# Side-chain swaps in a minibinder for an ankyrin repeat protein

The target is an ankyrin repeat domain-containing protein from Chryseobacterium, possibly just one domain of it.

Target sequence: MILFSCSDFGLRSHKKQNREQYPPQKLFEGIQLQAAQKIFDEDNSGLENMINTQPEIINQLSEKKGYTLFLYATMLENIKGMEVLLQKGADPNIITPDLLVLRFRRQ

Starting binder sequence: ERLEALLFMLILLLNIVKRHKSKVVAKIFLEFFREFIKSSANSPSPPSESVRKIAKKLFREAKKVFGDDDEILDRLRRFLAQ

Folding the sequences together gives this model.
């Protein structure tokens, strides 16, 4: 499987698959896990409150997989969560190759 | 690779715009698109042929979504002229 194949431009939603394959505890730990759980639950008020309290977690790369909260919100199509994260200073340029590596290993 | 990761994000964002018709996500797409162009211009080597090919297709699909949005069309024209 090529990471950037033409099939990736379809109207297919990956949200359901990503929720099944990547629950927050699989990707995150510690305080970030709690924020990731808010993203998963679509509790965007809770997410905003957590970021306000501990802003340092917003751009951390998770130890397990090197994910940011913004990438997770995007994978789950949590649009309001993405907006909250950007408004609070999420840096979209902090990107991890782990997501790309997982895609490269498929045939 | 940073360009490949940005391109992956652009694909995800565009698919969200297509399904949800979200103006918020469309704005985010344009911000990531600007970062993709900036990172490509700042790279010491040109993007790989596979990255260029996928980016070209991404921009074509974005045109279908945004129609005659002058901002994205202008950026698309400049990128393709490289």
């Amino acid at each position: 499987m090529i990471l950037f194949s033409c099939s990736d431009f379809g109207l297919r939603s990956h949200k359901k698959q990503n929720r099944e394959q990547y629950p927050p505890q699989k990707l995150f730990e510690g305080i970030q896990l709690q924020a990731a759980q808010k993203i998963f639950d679509e509790d965007n008020s809770g997410l905003e409150n957590m970021i306000n309290t501990q802003p340092e977690i917003i751009n951390q790369l998770s130890e397990k997989k090197g994910y940011t909260l913004f990438l997770y919100a995007t994978m789950l199509e949590n649009i309001k969560g993405m907006e909250v994260l950007l408004q609070k200073g999420a840096d979209p340029n902090i990107i991890t190759p782990d997501l790309l590596v997982l895609r490269f290993r498929r045939q | 690779e940073r360009l490949e990761a940005l391109l992956f994000m652009l694909i995800l964002l565009l698919n969200i715009v297509k399904r949800h018709k979200s103006k918020v996500v469309a704005k985010i797409f344009l911000e990531f698109f600007r970062e993709f162009i900036k990172s490509s211009a700042n790279s010491p080597s040109p993007p790989s042929e596979s990255v260029r090919k996928i980016a070209k297709k991404l921009f074509r699909e974005a045109k279908k979504v945004f129609g005659d949005d002058d901002e994205i069309l202008d950026r698309l024209r400049r990128f393709l002229a490289q």

Every structure and outcome here is a computer prediction, not a lab measurement.

## Helix 1 and the target's loops

The starting binder is our first reference, the design a candidate has to beat. The first candidate makes two swaps in helix 1, N15H and K18Q. Binder Asn15 hydrogen-bonds to the backbone of target Asp8, while binder Lys18 bonds to the backbone of target Phe9 and rests against target Leu11.

Under N15H and K18Q, predicted affinity holds about steady, so the reference stays. Neither new residue keeps a lasting contact, and the binder shifts on the target. Those backbone hydrogen bonds appear dispensable.

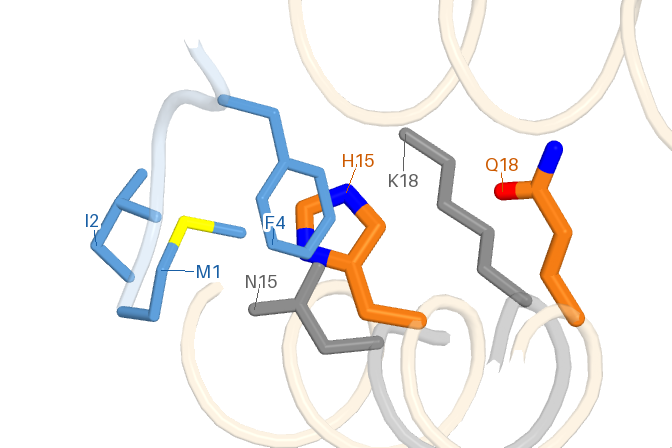
N15H and K18Q near target Met1, Ile2 and Phe4, with the old binder overlaid on the new pose, old side chains gray, new ones orange and target residues blue. Dashes in these pictures mark polar contacts in a single prediction; the discussion ignores those that don't recur across predictions.

Next come R2N and L13T. Binder Arg2 hydrogen-bonds to the backbone and side chain of target Asn93, and binder Leu13 grazes target Thr74 and Met82. What happens to predicted binding with this pair is that it stays put, and neither swap is kept. Binder Asn2 only brushes target Leu100, and binder Thr13 skims target Thr74. The lost bonds to Asn93 may be worth little because water competes for the same groups.

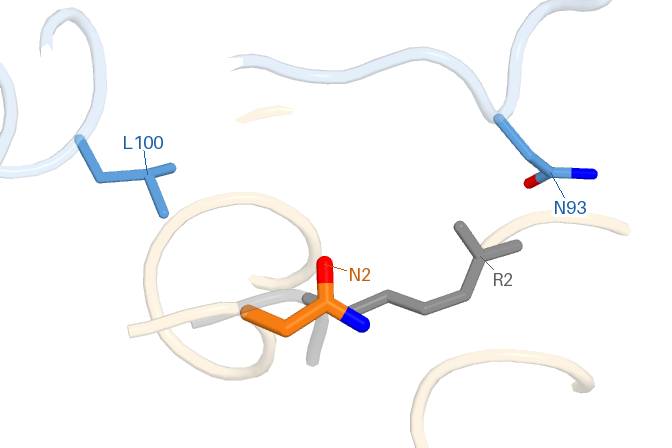
R2N with target Asn93 and Leu100.

## Along helices 1 and 2

I28V shortens a helix 2 residue that leans on target Leu86. The I28V variant is predicted to be a stronger binder than the reference, and takes its place. Binder Val28 now meets target Phe70 and Pro92, while binder Met9 and Phe32 let go of Phe70. Binder Ile16 and Val25 reach target Thr74 and Met82, respectively. Removing a little bulk probably lets both helices settle differently against this mostly nonpolar surface.

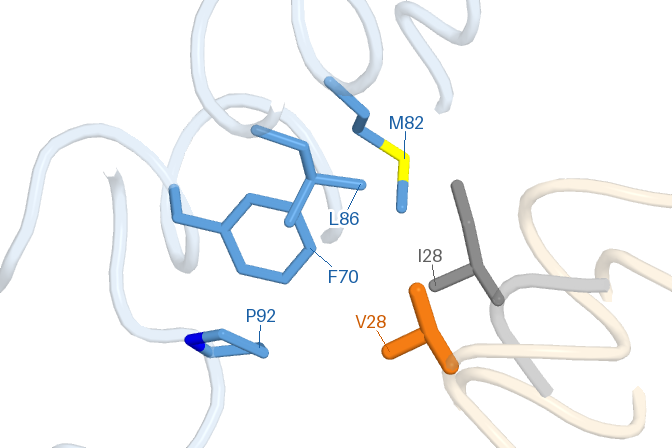
I28V among target Phe70, Met82, Leu86 and Pro92.

I11E puts a charge in helix 1, where binder Ile11 touches target Phe9. In the calculation, I11E neither helps nor hurts binding, and it is left behind. Binder Glu11 lies against target Cys6 and Leu11 instead, and some packing elsewhere disappears. The new contacts may offset the losses, or this stretch of the target may contribute little.

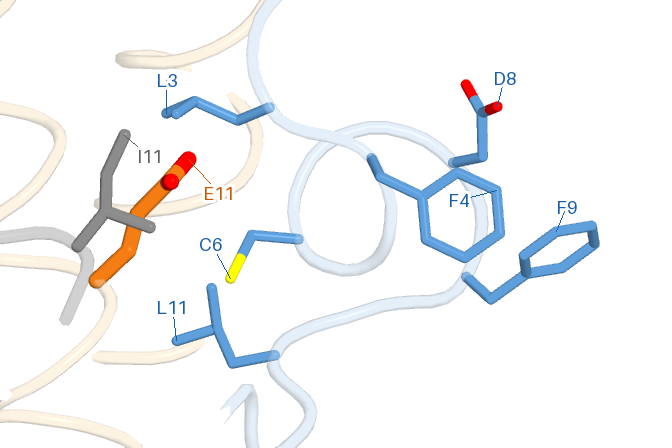
I11E with target residues including Cys6, Phe9 and Leu11.

R19W and S22A change helix 1 and the loop after it. Binder Arg19 sits against target Ser13 and forms a salt bridge with target Glu77, while binder Ser22 just reaches target Ile79.

Under these swaps, predicted affinity drops sharply, and the reference stands. No reliable bound arrangement emerges, so there are no new contacts to read. A bulky tryptophan may not fit, or the loop may need its serine, but the pair cannot tell us which.

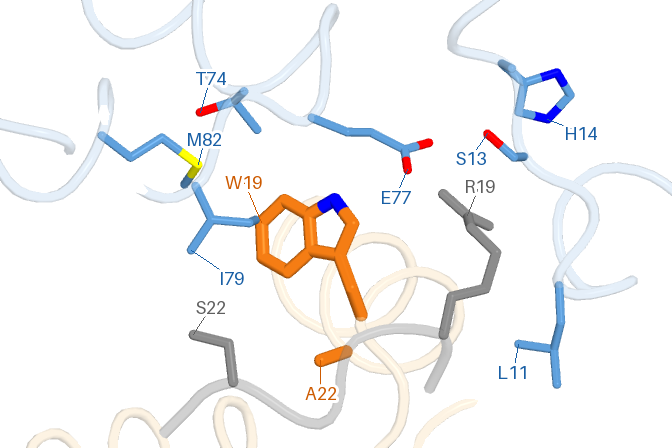
R19W and S22A overlaid on the earlier design's pose, with target residues including Ser13, Glu77 and Ile79.

F8V and V24F take an aromatic ring off helix 1 and add one to helix 2. Binder Phe8 contacts target Leu99 and Arg103, and binder Val24 contacts target Glu83.

What happens to computed binding is that it goes up, making this candidate the reference. The binder shifts, with its Val8 finding no steady partner and its Phe24 spreading over target Met82, Glu83 and Leu86. The ring's broader coverage is a plausible cause, though relief of crowding at position 8 could also contribute.

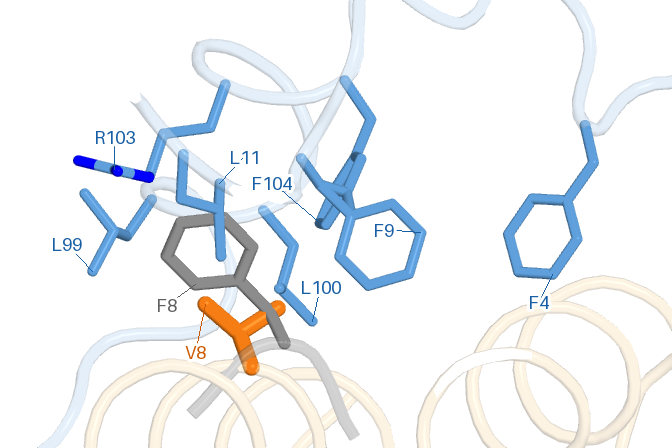
F8V with target residues including Leu99, Leu100, Arg103 and Phe104.

The next candidate combines R2Q and F32V. Binder Arg2 now only skims target Asn93 and Ile95, and binder Phe32, in helix 2, rests on target Pro92.

This variant is expected to bind more strongly than the reference, and both swaps carry forward. Binder Gln2 settles against target Ile95, and binder Val32 keeps the Pro92 contact. Binder Val28 picks up target Leu86 and Pro92, and binder Glu35 meets target Asn93. A smaller residue at 32 may let helix 2 sit closer, although this candidate does not separate the swaps.

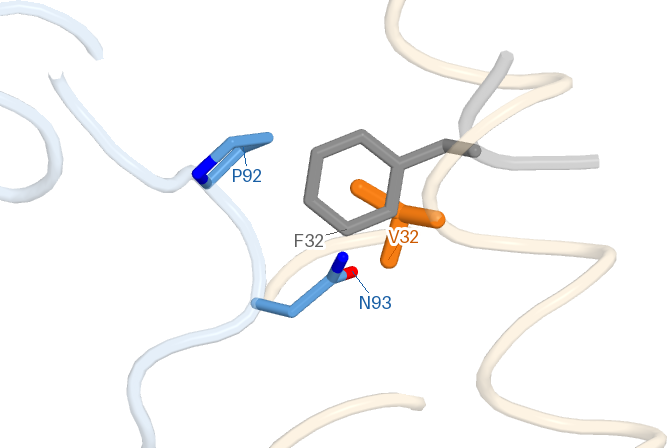
F32V beside target Pro92 and Asn93.

E35L replaces that helix 2 glutamate lying against target Asn93. As modelled, it neither helps nor hurts binding, so the glutamate stays. Binder Leu35 touches the same asparagine, while binder Val8 gains target Leu100 and binder Val28 loses target Leu86. The Asn93 contact seems not to depend on charge.

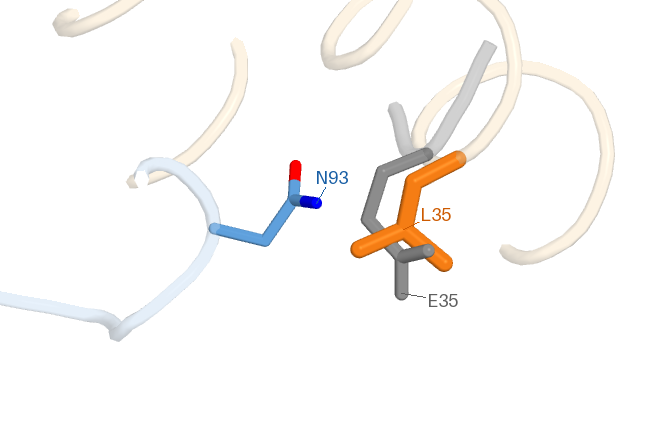
E35L beside target Asn93.

## Around the target's Thr74 and Ile79

M9F alters a helix 1 methionine that nestles against target Phe70 and Leu71. Under M9F, predicted affinity goes up, and the candidate becomes the reference.

Binder Phe9 keeps both partners and adds target Thr74 and Ile95. The binder shifts, bringing its Ala5 onto target Pro97 and its Val8 onto target Leu100, while its Ile16 and Val28 give up some packing. A broad, rigid ring probably fills this hydrophobic patch better than a slender, flexible methionine.

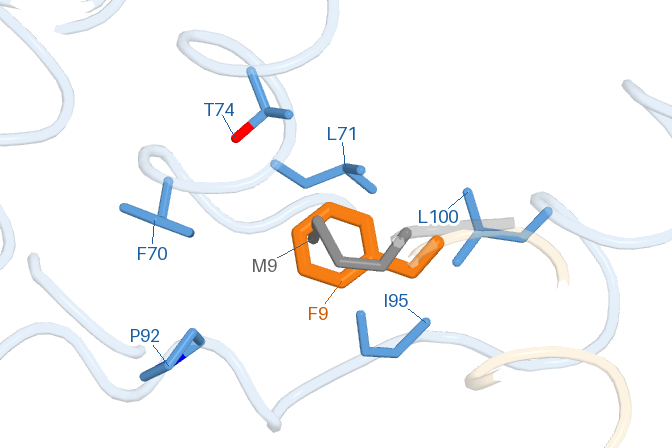
M9F with target residues including Phe70, Leu71, Thr74 and Ile95.

One helical turn along, L12K changes a leucine seated on target Thr74. What happens to predicted binding with L12K is that it falls steeply, and the leucine stays. The binder docks differently, with its Lys12 against target Ile79. Burying a charge without a partner is costly, which likely makes the original seat unsuitable for lysine.

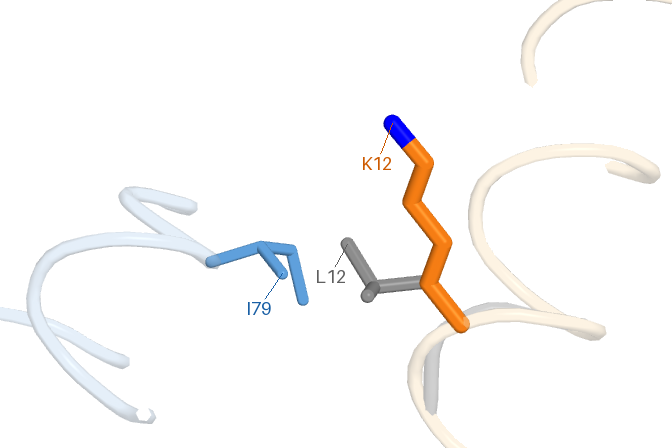
L12K with target Ile79, the old binder overlaid on the new pose.

R19V and F24T come together. Binder Arg19 hydrogen-bonds to the backbone of target Leu11, lies along target Arg12 and Ser13, and pairs with target Glu77. Binder Phe24 covers target Met82, Glu83 and Leu86.

This variant is about the same as the reference in predicted binding, and is not adopted. Binder Val19 still touches target Arg12 and Ser13, and binder Thr24 hydrogen-bonds to target Glu83. New packing by binder Phe9, His20 and Val28 may compensate for what is lost. Neither the salt bridge nor the ring at 24 looks essential, so a missing salt bridge alone is unlikely to explain the result with R19W and S22A.

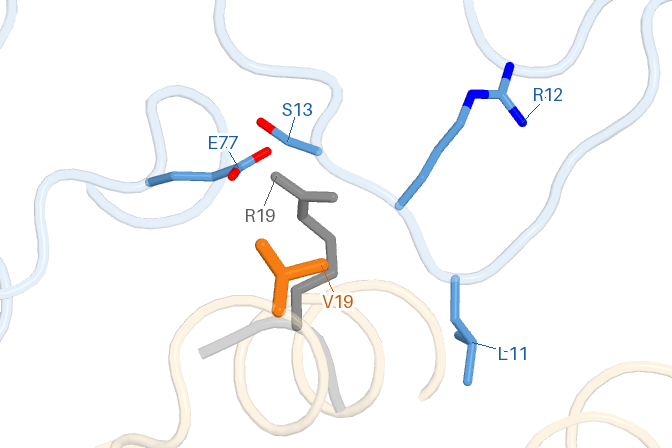
R19V with target Leu11, Arg12, Ser13 and Glu77.

Another candidate carries E1Q, L12H, E31G and E35N. Binder Glu1 grazes target Pro97, and binder Leu12 sits on target Thr74. In helix 2, binder Glu31 brushes target Pro92 and Asn93, and binder Glu35 leans on that asparagine.

Evaluated together, the swaps badly hurt predicted binding, and none is kept. The binder takes a different position: its His12 meets target Ile79, its Asn35 hydrogen-bonds to target His14, its Gly31 skims target Phe104, and its Gln1 has no stable partner. The resemblance to L12K makes the loss of leucine the leading suspect, though the other swaps could share the blame.

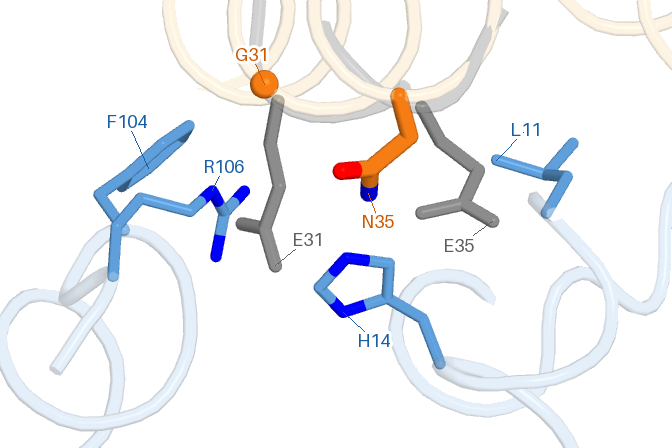
E35N and E31G with target Leu11, His14, Phe104 and Arg106, the old binder overlaid on the new pose.

## The binder's N-terminus and helix 3

E1S, L6Q, E31A and E61D are spread along the binder. Its Glu1 lightly touches target Pro97, its Leu6 target Asn93, and its Glu31 target Pro92 and Asn93. Its Glu61, in helix 3, has no lasting contact.

Under these swaps, computed affinity rises, and all four enter the reference. The new contacts are still glancing: binder Ser1 with target Pro97, Asp98 and Val101, binder Gln6 with target Ile95, and binder Ala31 with target Asn93. Binder Asp61 remains without a partner. These contacts do not explain the gain, and no single swap can claim it.

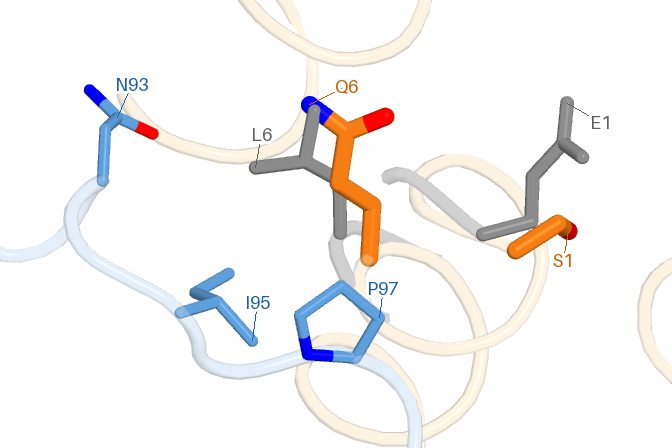
E1S and L6Q with target Asn93, Ile95 and Pro97.

I54E changes a helix 3 isoleucine that only just reaches target Phe104. What happens to modelled binding is that it goes down, so the isoleucine stays. Binder Glu54 holds no steady contact, binder Ile11 and Lys57 both lose target Phe104, and binder Phe24 loses target Ile79. The isoleucine may support a nonpolar cluster around Phe104 that a charge disturbs.

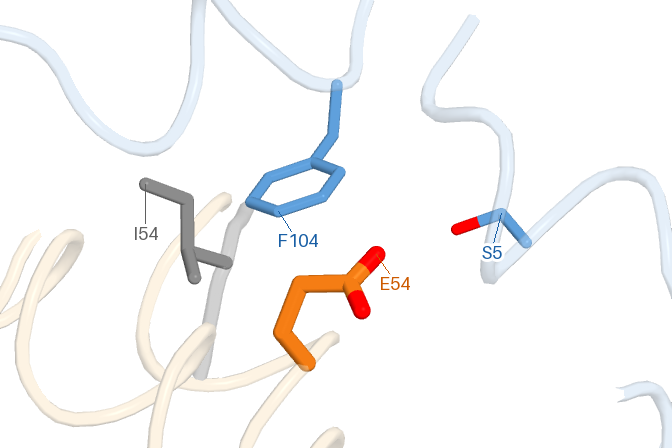
I54E with target Ser5 and Phe104.

Farther along helix 3, V65T replaces a valine with no stable target contact. The V65T variant is predicted to bind much like the reference, which is retained. Binder Thr65 also lacks a partner, while binder Arg19 gains hydrogen bonds to the target backbone and binder Ser50 loses its bond to target Arg105. A similarly shaped residue outside the contact surface probably changes little.

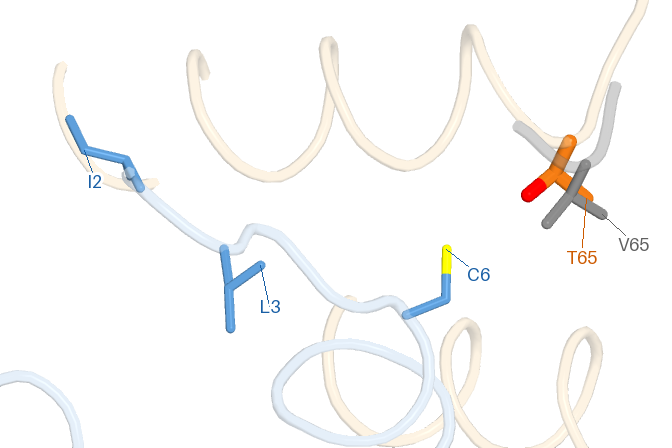
V65T with target Ile2, Leu3 and Cys6.

Q2R restores the original arginine where binder Gln2 now grazes target Pro97. In the prediction, it neither helps nor hurts binding, and the glutamine stays. Binder Arg2 again hydrogen-bonds to the backbone of target Asn93, to no evident benefit. This hints that F32V drove the gain it shared with R2Q, although the surrounding sequence has since changed.

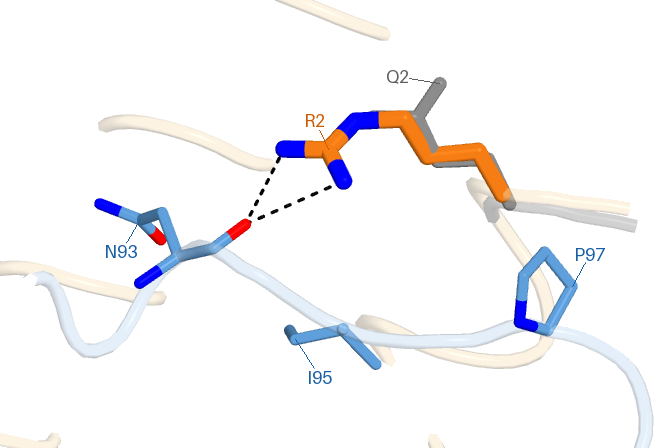
Q2R with target Asn93, Ile95 and Pro97.

## The interface as a whole

The best design is the candidate that added E1S, L6Q, E31A and E61D to the earlier I28V, F8V, V24F, R2Q, F32V and M9F. It is predicted to bind far better than the starting binder, and its interface is modelled with confidence.

Its sequence: SQLEAQLVFLILLLNIVKRHKSKFVAKVFLAVFREFIKSSANSPSPPSESVRKIAKKLFRDAKKVFGDDDEILDRLRRFLAQ

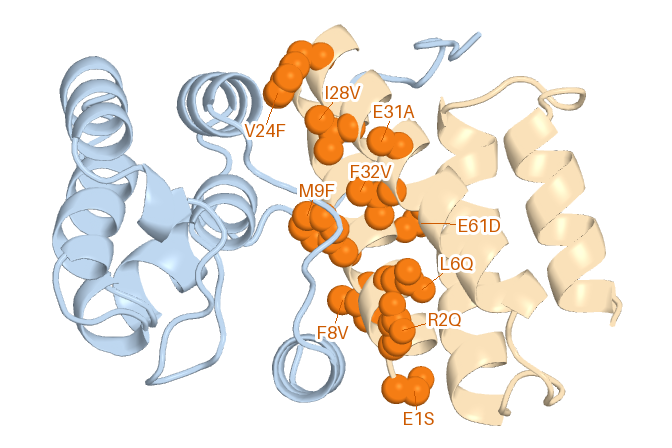
The whole final complex, with the target pale blue, the binder pale orange and side chains that differ from the start as orange spheres.

The predictions favor a hydrophobic center on the binder's helix 1. That means an aromatic ring at position 9 against target Phe70, Leu71, Thr74 and Ile95, and a leucine at 12 against target Thr74 and Met75. Binder Ile16, never swapped, extends this face to target Ile79.

On helix 2, they favor a compact valine at 28, by target Phe70, and probably another at 32, by target Pro92. Position 24 accommodates a phenylalanine across the target's helix or, alongside R19V, a hydrogen-bonding threonine. Binder Val8, Ile11 and Lys57 gather around target Phe104, apparently supported by a nonpolar residue at 54.

Polar contacts from binder positions 2, 15, 18, 19 and 35 look replaceable, while those from binder Glu4 and Ser50 to target Arg105, and binder His20 to target Glu77, are not directly tested. The predictions advise against lysine, and probably other polar residues, at 12, against glutamate at 54, and against pairing tryptophan at 19 with alanine at 22.